Q: The target is a bacterial cupin type-2 domain-containing protein.

Target sequence: MIVRQAEVVPFDFYGLEIRDYTARQEGSSSVAEIIVPGGAGHPEAWSKRSDKYYYLISGQILFNIDGDPITLNAGDLCVIKKGQHFSYSNNSVEPARMILVHTPSFDLESEVIMEYKA

Starting nanobody, numbered sequentially along the chain: QVQLQESGGGLVQAGGSLRLSCAASGYTDGIVVMGWYRQAPGKEREFVAAISTGGSTAYADSVKGRFTISRDNAKNTVYLQMNSLKPEDTAVYYCAALDLRRGKYDYWGQGTQVTVSS

The predicted pose of the binder on its target:
């Protein structure tokens, strides 16, 4: 089965542009592409259910994982285990592009978002 | 739960136009994408068009330039304007919704028949 990018409409989540490639299929994992505009980021959150794998295609992202700041560069993979608190920001003017994998698959009711103000 | 109700199908001559509507009701605050799929007899259901709550759109190659998707956020309704209709557009058209908040990504309507006569 092929999911064509042209058939995946992006939607907004906290200023992030998300293409959810697996939203309409059942499976053990979820795959999305995320565009992070300059100055945008993800609020502090953690998952009750899933490990998250962020692969950075282009740009640079500053992650904070359980209080530790970590810079992700293009070609790097960031692994956030179930229960770990994370946030991230794009502190440059250029957009960043990432692939996000959840395993087990994404479930919004299992996500805890802390509404963290920058 | 979300209920989707299609309307606007019918019989039209080739070259003609139809406008489909899909109204979403129930617990709709988690819907991020709405769109249209179609199924002709003996064929698999195929993507037609989708629109996000932010207005981003996607179209199948077979309908680009002929079909336009739009939405009325106040009514939770999406519209599919179908112009320059061809006999191969004959199908049952289904409305679909992606809902991130309830862990359900595929709500489907009952379908509306579009028949294009040559």
């Amino acid at each position: 089965m092929i999911v064509r990018q042209a058939e995946v409409v992006p939607f907004d989540f906290y200023g992030l542009e998300i293409r959810d490639y697996t939203a309409r299929q059942e499976g053990s994992s979820s795959v999305a592409e995320i565009i992070v505009p300059g100055g945008a980021g993800h609020p502090e959150a953690w998952s009750k259910r899933s490990d998250k794998y962020y692969y950075l295609i282009s740009g640079q992202i500053l992650f904070n994982i359980d209080g530790d700041p970590i810079t992700l560069n293009a070609g790097d993979l960031c692994v956030i285990k179930k229960g770990q608190h994370f946030s991230y920001s794009n502190n440059s003017v250029e957009p960043a592009r990432m692939i996000l994998v959840h395993t087990p698959s994404f479930d919004l009711e299992s996500e805890v978002i802390m509404e963290y103000k920058a | 739960q979300v209920q989707l109700q299609e309307s606007g199908g019918g019989l039209v001559q080739a070259g003609g136009s139809l406008r489909l509507s899909c109204a979403a009701s129930g617990y709709t605050d988690g819907i991020v994408v709405m769109g249209w799929y179609r199924q002709a007899p003996g064929k698999e259901r195929e993507f037609v068009a989708a629109i996000s709550t932010g207005g981003s759109t996607a179209y199948a190659d077979s309908v680009k330039g002929r079909f336009t998707i739009s939405r009325d956020n106040a009514k939770n309704t999406v519209y599919l304007q179908m112009n320059s209709l061809k006999p191969e557009d004959t199908a049952v058209y289904y409305c679909a919704a992606l809902d991130l908040r309830r862990g359900k990504y595929d709500y489907w309507g009952q379908g509306t028949q579009v028949t294009v006569s040559s």

A: The structures and binding outcomes here all come from computation, and none is measured.

Q: Does mutating the binder's Leu98 to Trp improve predicted affinity?

A: No, predicted affinity drops. Leu98, in CDR3, rests against the target's Ala23, whereas the mutant has no reliable docked position. The large, rigid indole may fit this space poorly. The starting nanobody remains the working design.

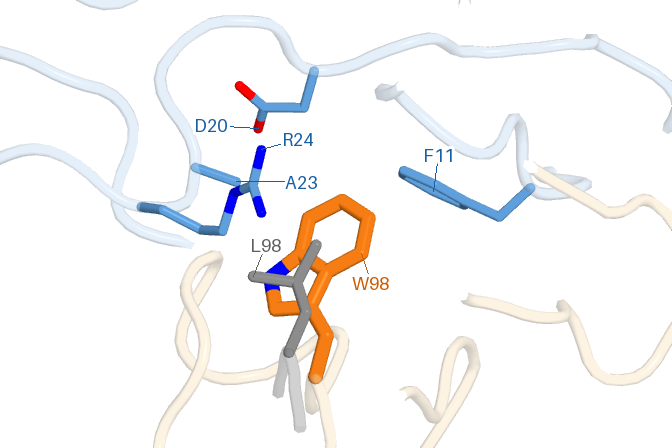
Binder Leu98 to Trp near target Phe11, Asp20, Ala23 and Arg24, with the old side chain gray, the new one orange and target residues blue. Only one of the repeated predictions is pictured each time, with dashes for its possible hydrogen bonds; a bond that most other predictions lack is treated as absent in the text.

Q: With Thr57 to Ile and Ala58 to Lys in CDR2, is the mutant predicted to bind more strongly or more weakly?

A: More weakly. Thr57 only grazes the target's Val9, while Ala58 sits against Glu7 and Val9. The mutant finds no convincing placement. Lysine may be too long here, despite the acid nearby, but either mutation could be responsible.

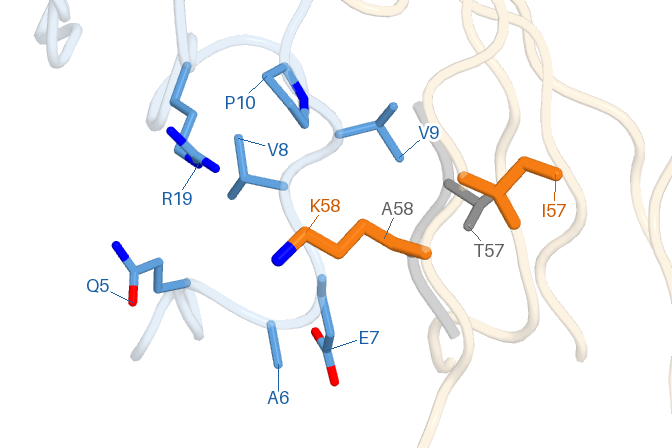
Binder Thr57 to Ile and Ala58 to Lys, with target Glu7, Val9 and their neighbors.

Q: Which way does predicted binding move with Ala58 to Asp and, in CDR3, Asp106 to Ser?

A: Downward, and the pose becomes uncertain. Serine cannot keep Asp106's salt bridge to the target's Arg24, and Asp58 would put a negative charge beside the target's Glu7. Both are plausible costs.

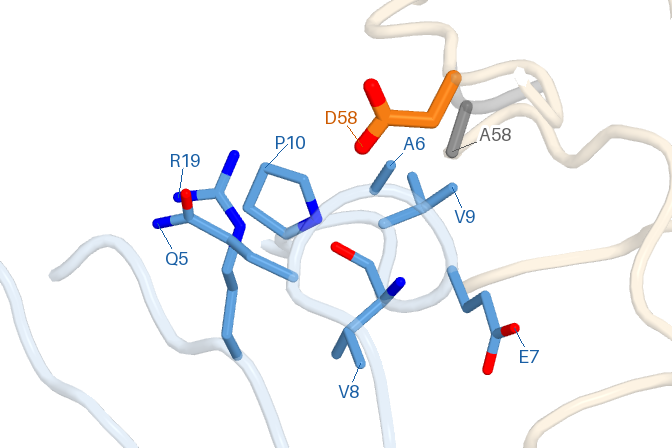
Binder Ala58 to Asp, with target Glu7, Val9 and surrounding residues.

Q: Do Ala58 to Asn and Leu100 to Arg raise the expected affinity?

A: No, it is expected to fall. Leu100, in CDR3, makes hydrophobic contact with the target's Phe11 and Leu108, and Ala58 meets Val9. No dependable complex emerges, perhaps because both mutations bring polar groups to nonpolar surfaces.

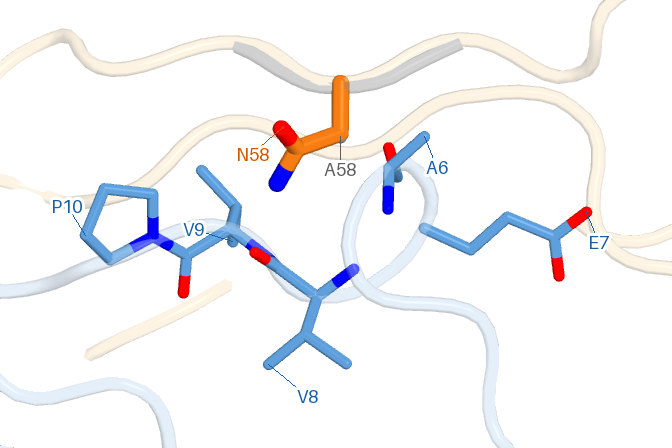
Binder Ala58 to Asn, laid onto the earlier design's pose, with target Ala6 through Pro10.

Q: Is a mutant with Ser56 to Trp and Tyr105 to Val a stronger or weaker binder in the predictions?

A: Weaker. Ser56, in CDR2, lies against the target's Pro10, and Tyr105, in CDR3, brushes Ala23 and Arg24. The mutant's docking is unresolved. Tryptophan could crowd Pro10, though its effect cannot be separated from that of losing the tyrosine ring.

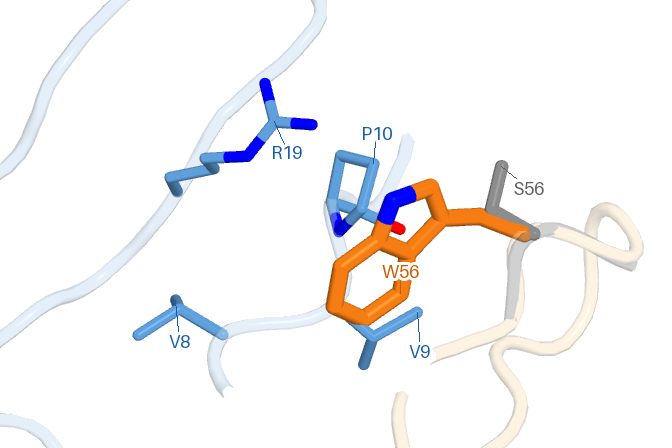
Binder Ser56 to Trp, laid onto the earlier design's pose, with target Val8, Val9, Pro10 and Arg19.

Q: Where does Tyr105 to Glu, on its own, take computed binding?

A: Nowhere; it stays about flat. The tyrosine's light touch on the target's Ala23 and Arg24 gives way to a glutamate with no lasting contact, suggesting that this side chain contributes little in the present pose. The working design is unchanged.

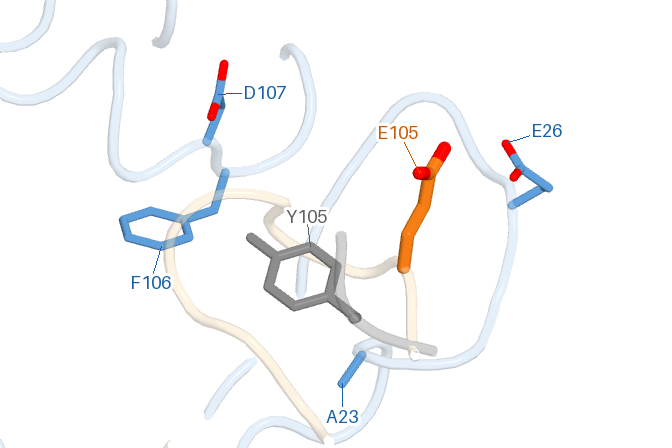
Binder Tyr105 to Glu, with target Ala23, Glu26, Phe106 and Asp107.

Q: Does predicted affinity improve with Val33 to Ile in CDR1 and Ser52 to Pro in CDR2?

A: No, it declines. Val33 nestles against the target's Val9 and Phe11, and Ser52 also meets Phe11. The mutant has no settled binding position. Isoleucine may overfill a close fit, or proline may distort CDR2.

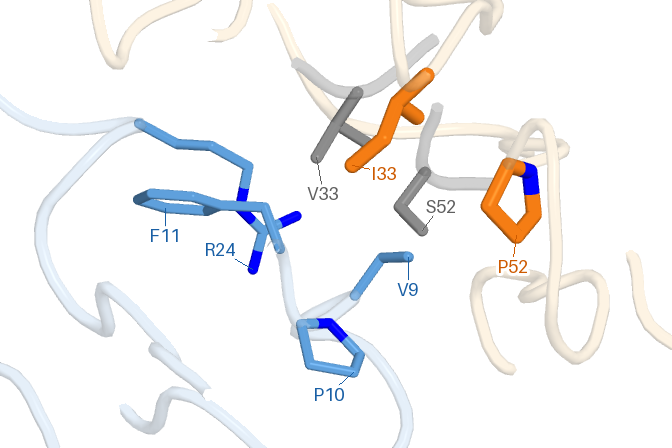
Binder Val33 to Ile and Ser52 to Pro, with target Val9, Pro10, Phe11 and Arg24.

Q: Do Lys104 to Ile and Tyr105 to Phe, both in CDR3, give stronger or weaker modelled binding?

A: Stronger. Lys104 has no persistent contact, but isoleucine lies against the target's Ala23 and Glu26. Phe105 leans on Ala23 and makes a backbone-to-backbone hydrogen bond with it, while the binder's Arg102 gains a salt bridge to Glu26. The less polar pair seems to settle CDR3 against this target loop, though neither mutation can take sole credit. Both enter the working design.

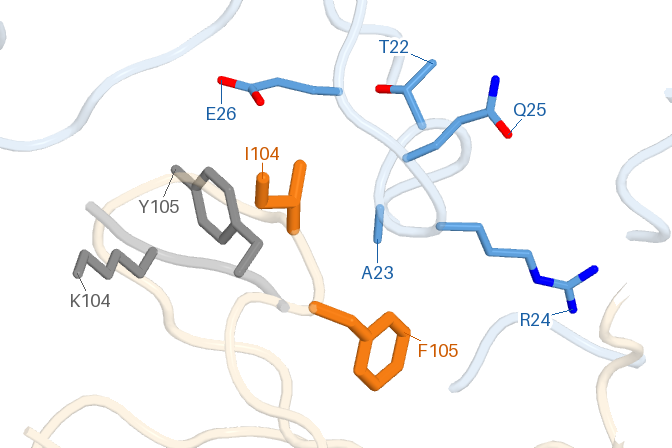
Binder Lys104 to Ile and Tyr105 to Phe, with the old binder laid onto the new pose beside target Thr22 through Glu26.

Q: In which direction do Leu98 to Val and Leu100 to Tyr shift predicted binding?

A: Sharply downward. Leu98 contacts the target's Ala23, and Leu100 now sits among Phe11, Phe13 and Leu108. The mutant cannot be placed reliably. Valine may fall short of its partner, and tyrosine may be too large or polar for that hydrophobic cluster.

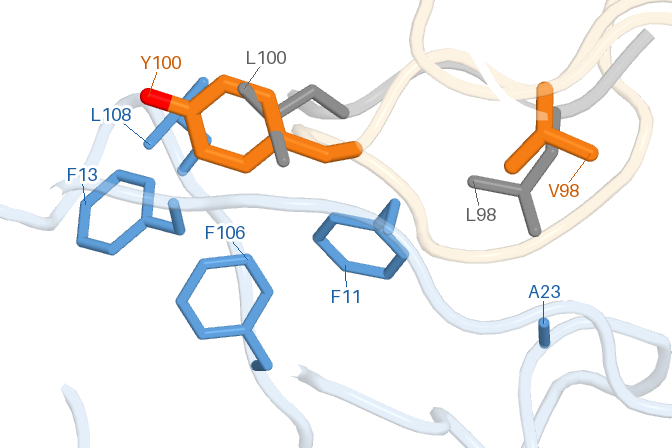
Binder Leu98 to Val and Leu100 to Tyr, with target Phe11, Phe13, Ala23, Phe106 and Leu108.

Q: Does Val32 to Pro, in CDR1, improve computed affinity?

A: Yes, computed affinity improves. Both residues touch the target's Phe11, and the binder's Leu100 actually loses contact with Leu108, so the contacts do not explain the gain. Proline might steady CDR1 in a useful shape. Pro32 joins the working design.

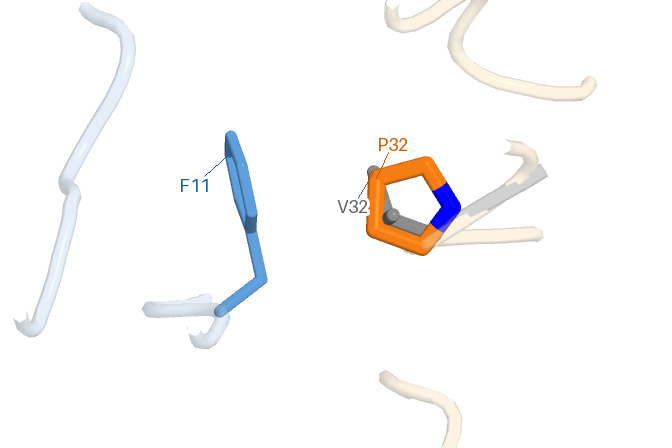
Binder Val32 to Pro, with target Phe11.

Q: Is the Leu100 to Lys mutant expected to be stronger or weaker than the working design?

A: Much weaker in the prediction. Leucine fits against the target's Phe11 and Phe13, while lysine leaves no credible pose. Burying a charge in this oily patch is probably costly. With no other mutation present, this points to a need for Leu100's compact, nonpolar shape.

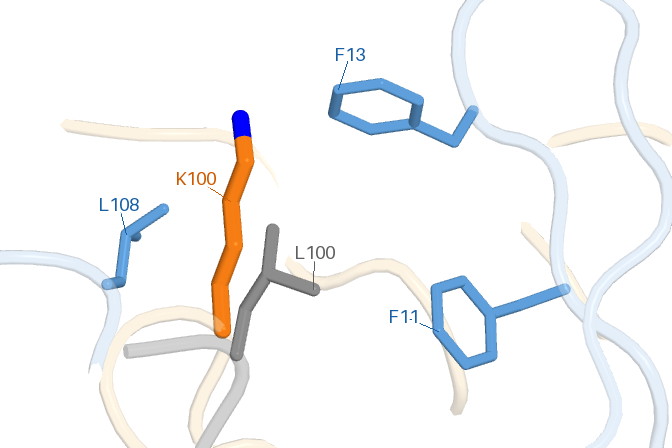
Binder Leu100 to Lys, with target Phe11, Phe13 and Leu108.

Q: Which way does modelled binding go with Gly103 to Ile in CDR3?

A: Down. Glycine skims the target's Asp20, Thr22, Ala23 and Phe106, whereas isoleucine presses against Phe11, Asp20 and Phe106. Closer contact does not help, perhaps because the loop needs glycine's backbone freedom or because the added bulk shields Asp20 from water.

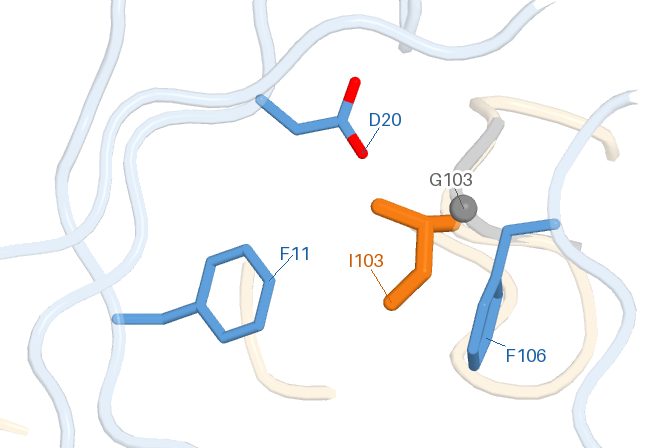
Binder Gly103 to Ile, with target Phe11, Asp20 and Phe106.

Q: Do Arg101 to Met and Phe105 to Arg, in CDR3, increase predicted affinity?

A: No, it falls steeply, with no trustworthy pose. Arg101 lies along the target's Leu108, shares a backbone hydrogen bond with it and forms a salt bridge with Glu109. Methionine cannot supply that charge, and Arg105 would replace the ring on Ala23 with a charged chain. Either could unseat the loop.

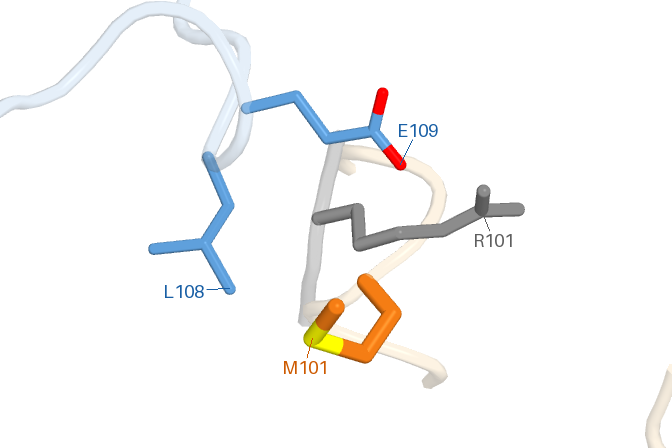
Binder Arg101 to Met, with target Leu108 and Glu109.

Q: Does Ala50 to Tyr, in CDR2, make a stronger or weaker predicted binder?

A: Far weaker. Ala50 now makes only glancing contact with the target's Val9, yet tyrosine leaves the docking undetermined. The likely reason is crowding: light contact need not mean room for a ring.

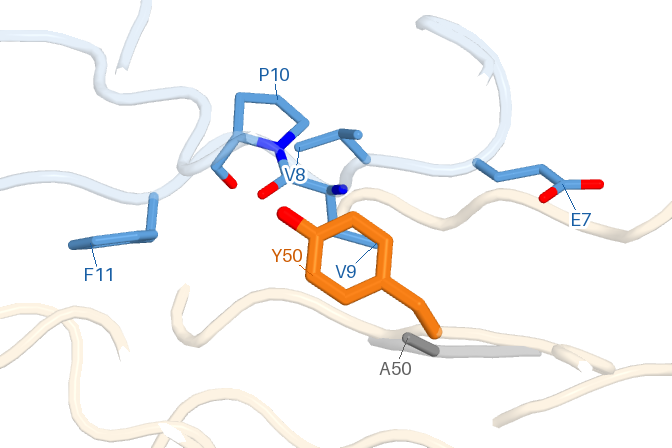
Binder Ala50 to Tyr, laid onto the earlier design's pose, with target Glu7 through Phe11.

Q: Where does expected binding move with Leu98 to Tyr and Phe105 to Tyr?

A: Upward. Leu98 by now touches the target's Phe11. Tyr98 keeps that contact, reaches Asp20 and Ala23, and hydrogen bonds to Asp20. Tyr105 retains phenylalanine's contact and backbone bond with Ala23, and the binder's framework Tyr37 gains a hydrogen bond to Arg24.

The new contacts suggest that Tyr98 matters more, although it is not tested alone. Its ring is smaller than tryptophan's and carries a hydroxyl suited to the target's acid. Both tyrosines go into the working design.

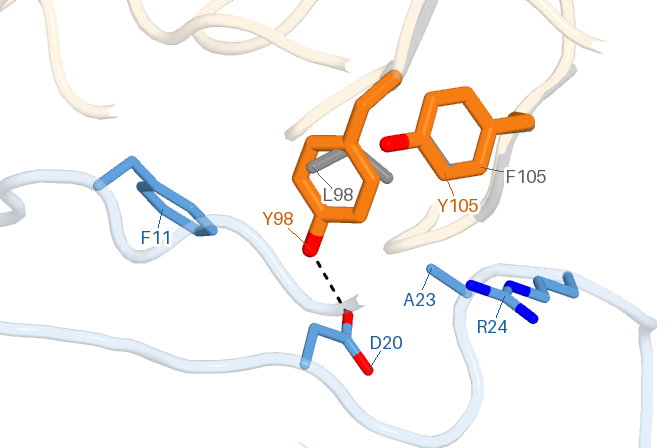
Binder Leu98 to Tyr and Phe105 to Tyr, with target Phe11, Asp20, Ala23 and Arg24.

Q: Does modelled affinity benefit from Tyr59 to Phe in CDR2, together with Tyr105 to Asp?

A: No, it drops heavily, and no clear pose remains. Tyr59 just brushes the target's Ala6 and Glu7, while Tyr105 is seated on Ala23. Glutamate was tolerated at 105 when the position was loosely engaged, but an acid may be costlier now. The lost hydroxyl at 59 could also contribute.

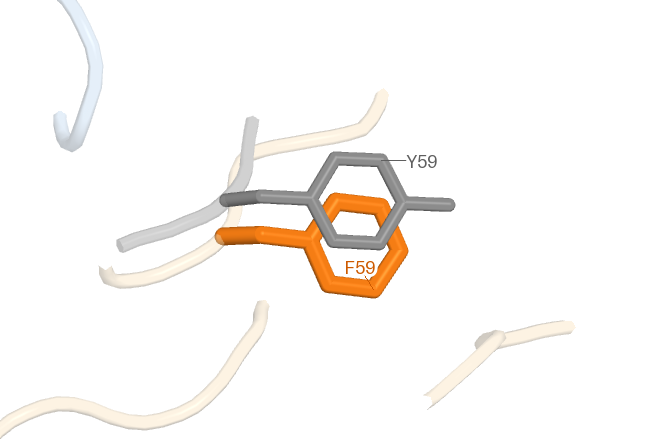
Binder Tyr59 to Phe, with no target residue close enough to be drawn.

Q: Is predicted binding stronger or weaker with Val33 to Phe?

A: Much weaker. Phenylalanine meets the target's Val9 and Phe11 just as valine does, but the hydrogen bond from the binder's Tyr37 to the target's Arg24 disappears. The larger side chain may nudge the two surfaces out of alignment.

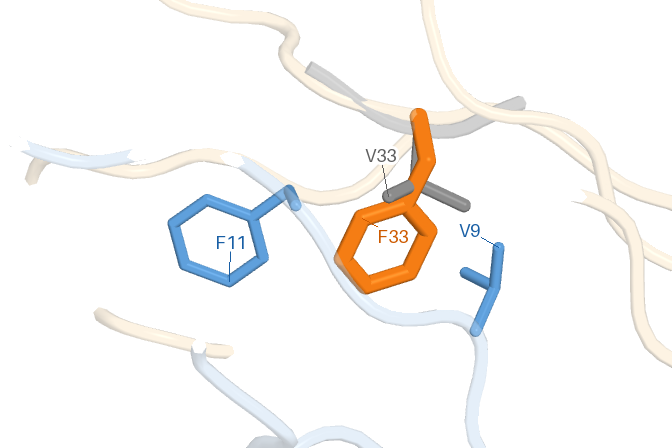
Binder Val33 to Phe, with target Val9 and Phe11.

Q: In which direction does computed binding move with Tyr59 to Ser and Gly103 to Tyr?

A: Far downward. Ser59 keeps a faint contact with the target's Ala6 but loses Glu7. Tyr103 lies against Asp20 and Phe106, which glycine only skims, and the binder's Ile104 gains contact with Gln25. As with isoleucine, a side chain at 103 may disturb the loop, though Ser59 may share the blame.

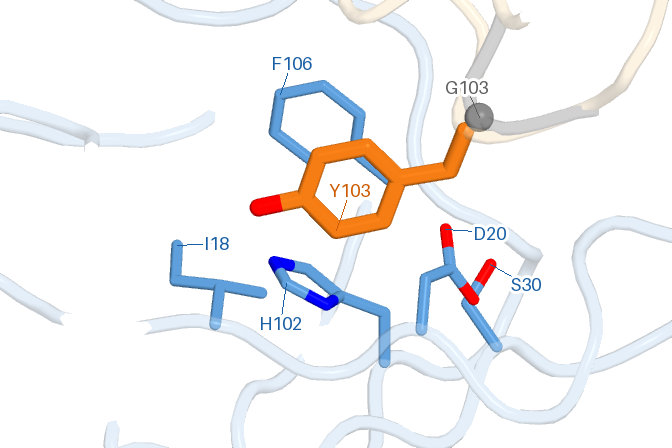
Binder Gly103 to Tyr, with target Ile18, Asp20, Ser30, His102 and Phe106.

Q: Which design is best overall?

A: The working design carrying Val32 to Pro, Leu98 to Tyr and Lys104 to Ile, with position 105 back at its original tyrosine. It is predicted to bind far better than the starting nanobody, with a confidently modelled interface.

Its sequence: QVQLQESGGGLVQAGGSLRLSCAASGYTDGIPVMGWYRQAPGKEREFVAAISTGGSTAYADSVKGRFTISRDNAKNTVYLQMNSLKPEDTAVYYCAAYDLRRGIYDYWGQGTQVTVSS

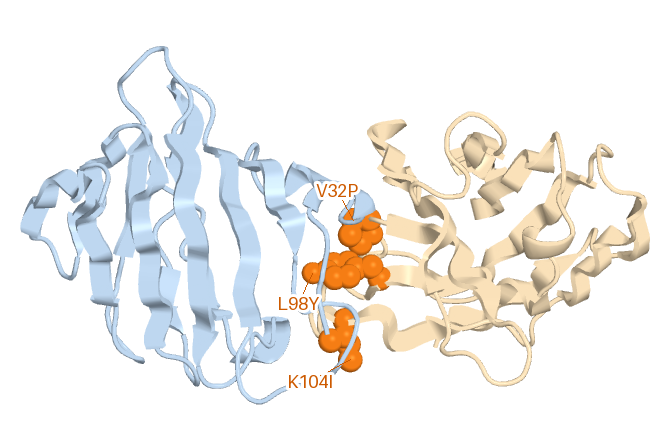
The whole final complex, with the target pale blue, the binder pale orange and side chains that differ from the start as orange spheres.

Q: What does this target want from a binder?

A: The predictions favor closely fitted nonpolar side chains around the target's Val9, Phe11 and Phe13, supplied by the binder's Pro32, Val33 and Leu100. Tyr98 adds a ring against Phe11 and a hydroxyl for the target's Asp20.

Along the target loop from Ala23 to Glu26, they favor hydrophobic Ile104 and an aromatic residue at 105, with Arg102 pairing with Glu26. The framework's Tyr37 and Phe47 engage the target's Arg24, while Arg101 holds Leu108 through side-chain contact and a backbone hydrogen bond.

They favor keeping Ala50 and Gly103 small and, on the less certain evidence of paired mutations, Ser56 and Ala58 too. They disfavor a charge at 100, extra bulk at 33, tryptophan at 98 and probably a charge at 105 once it is seated on the target.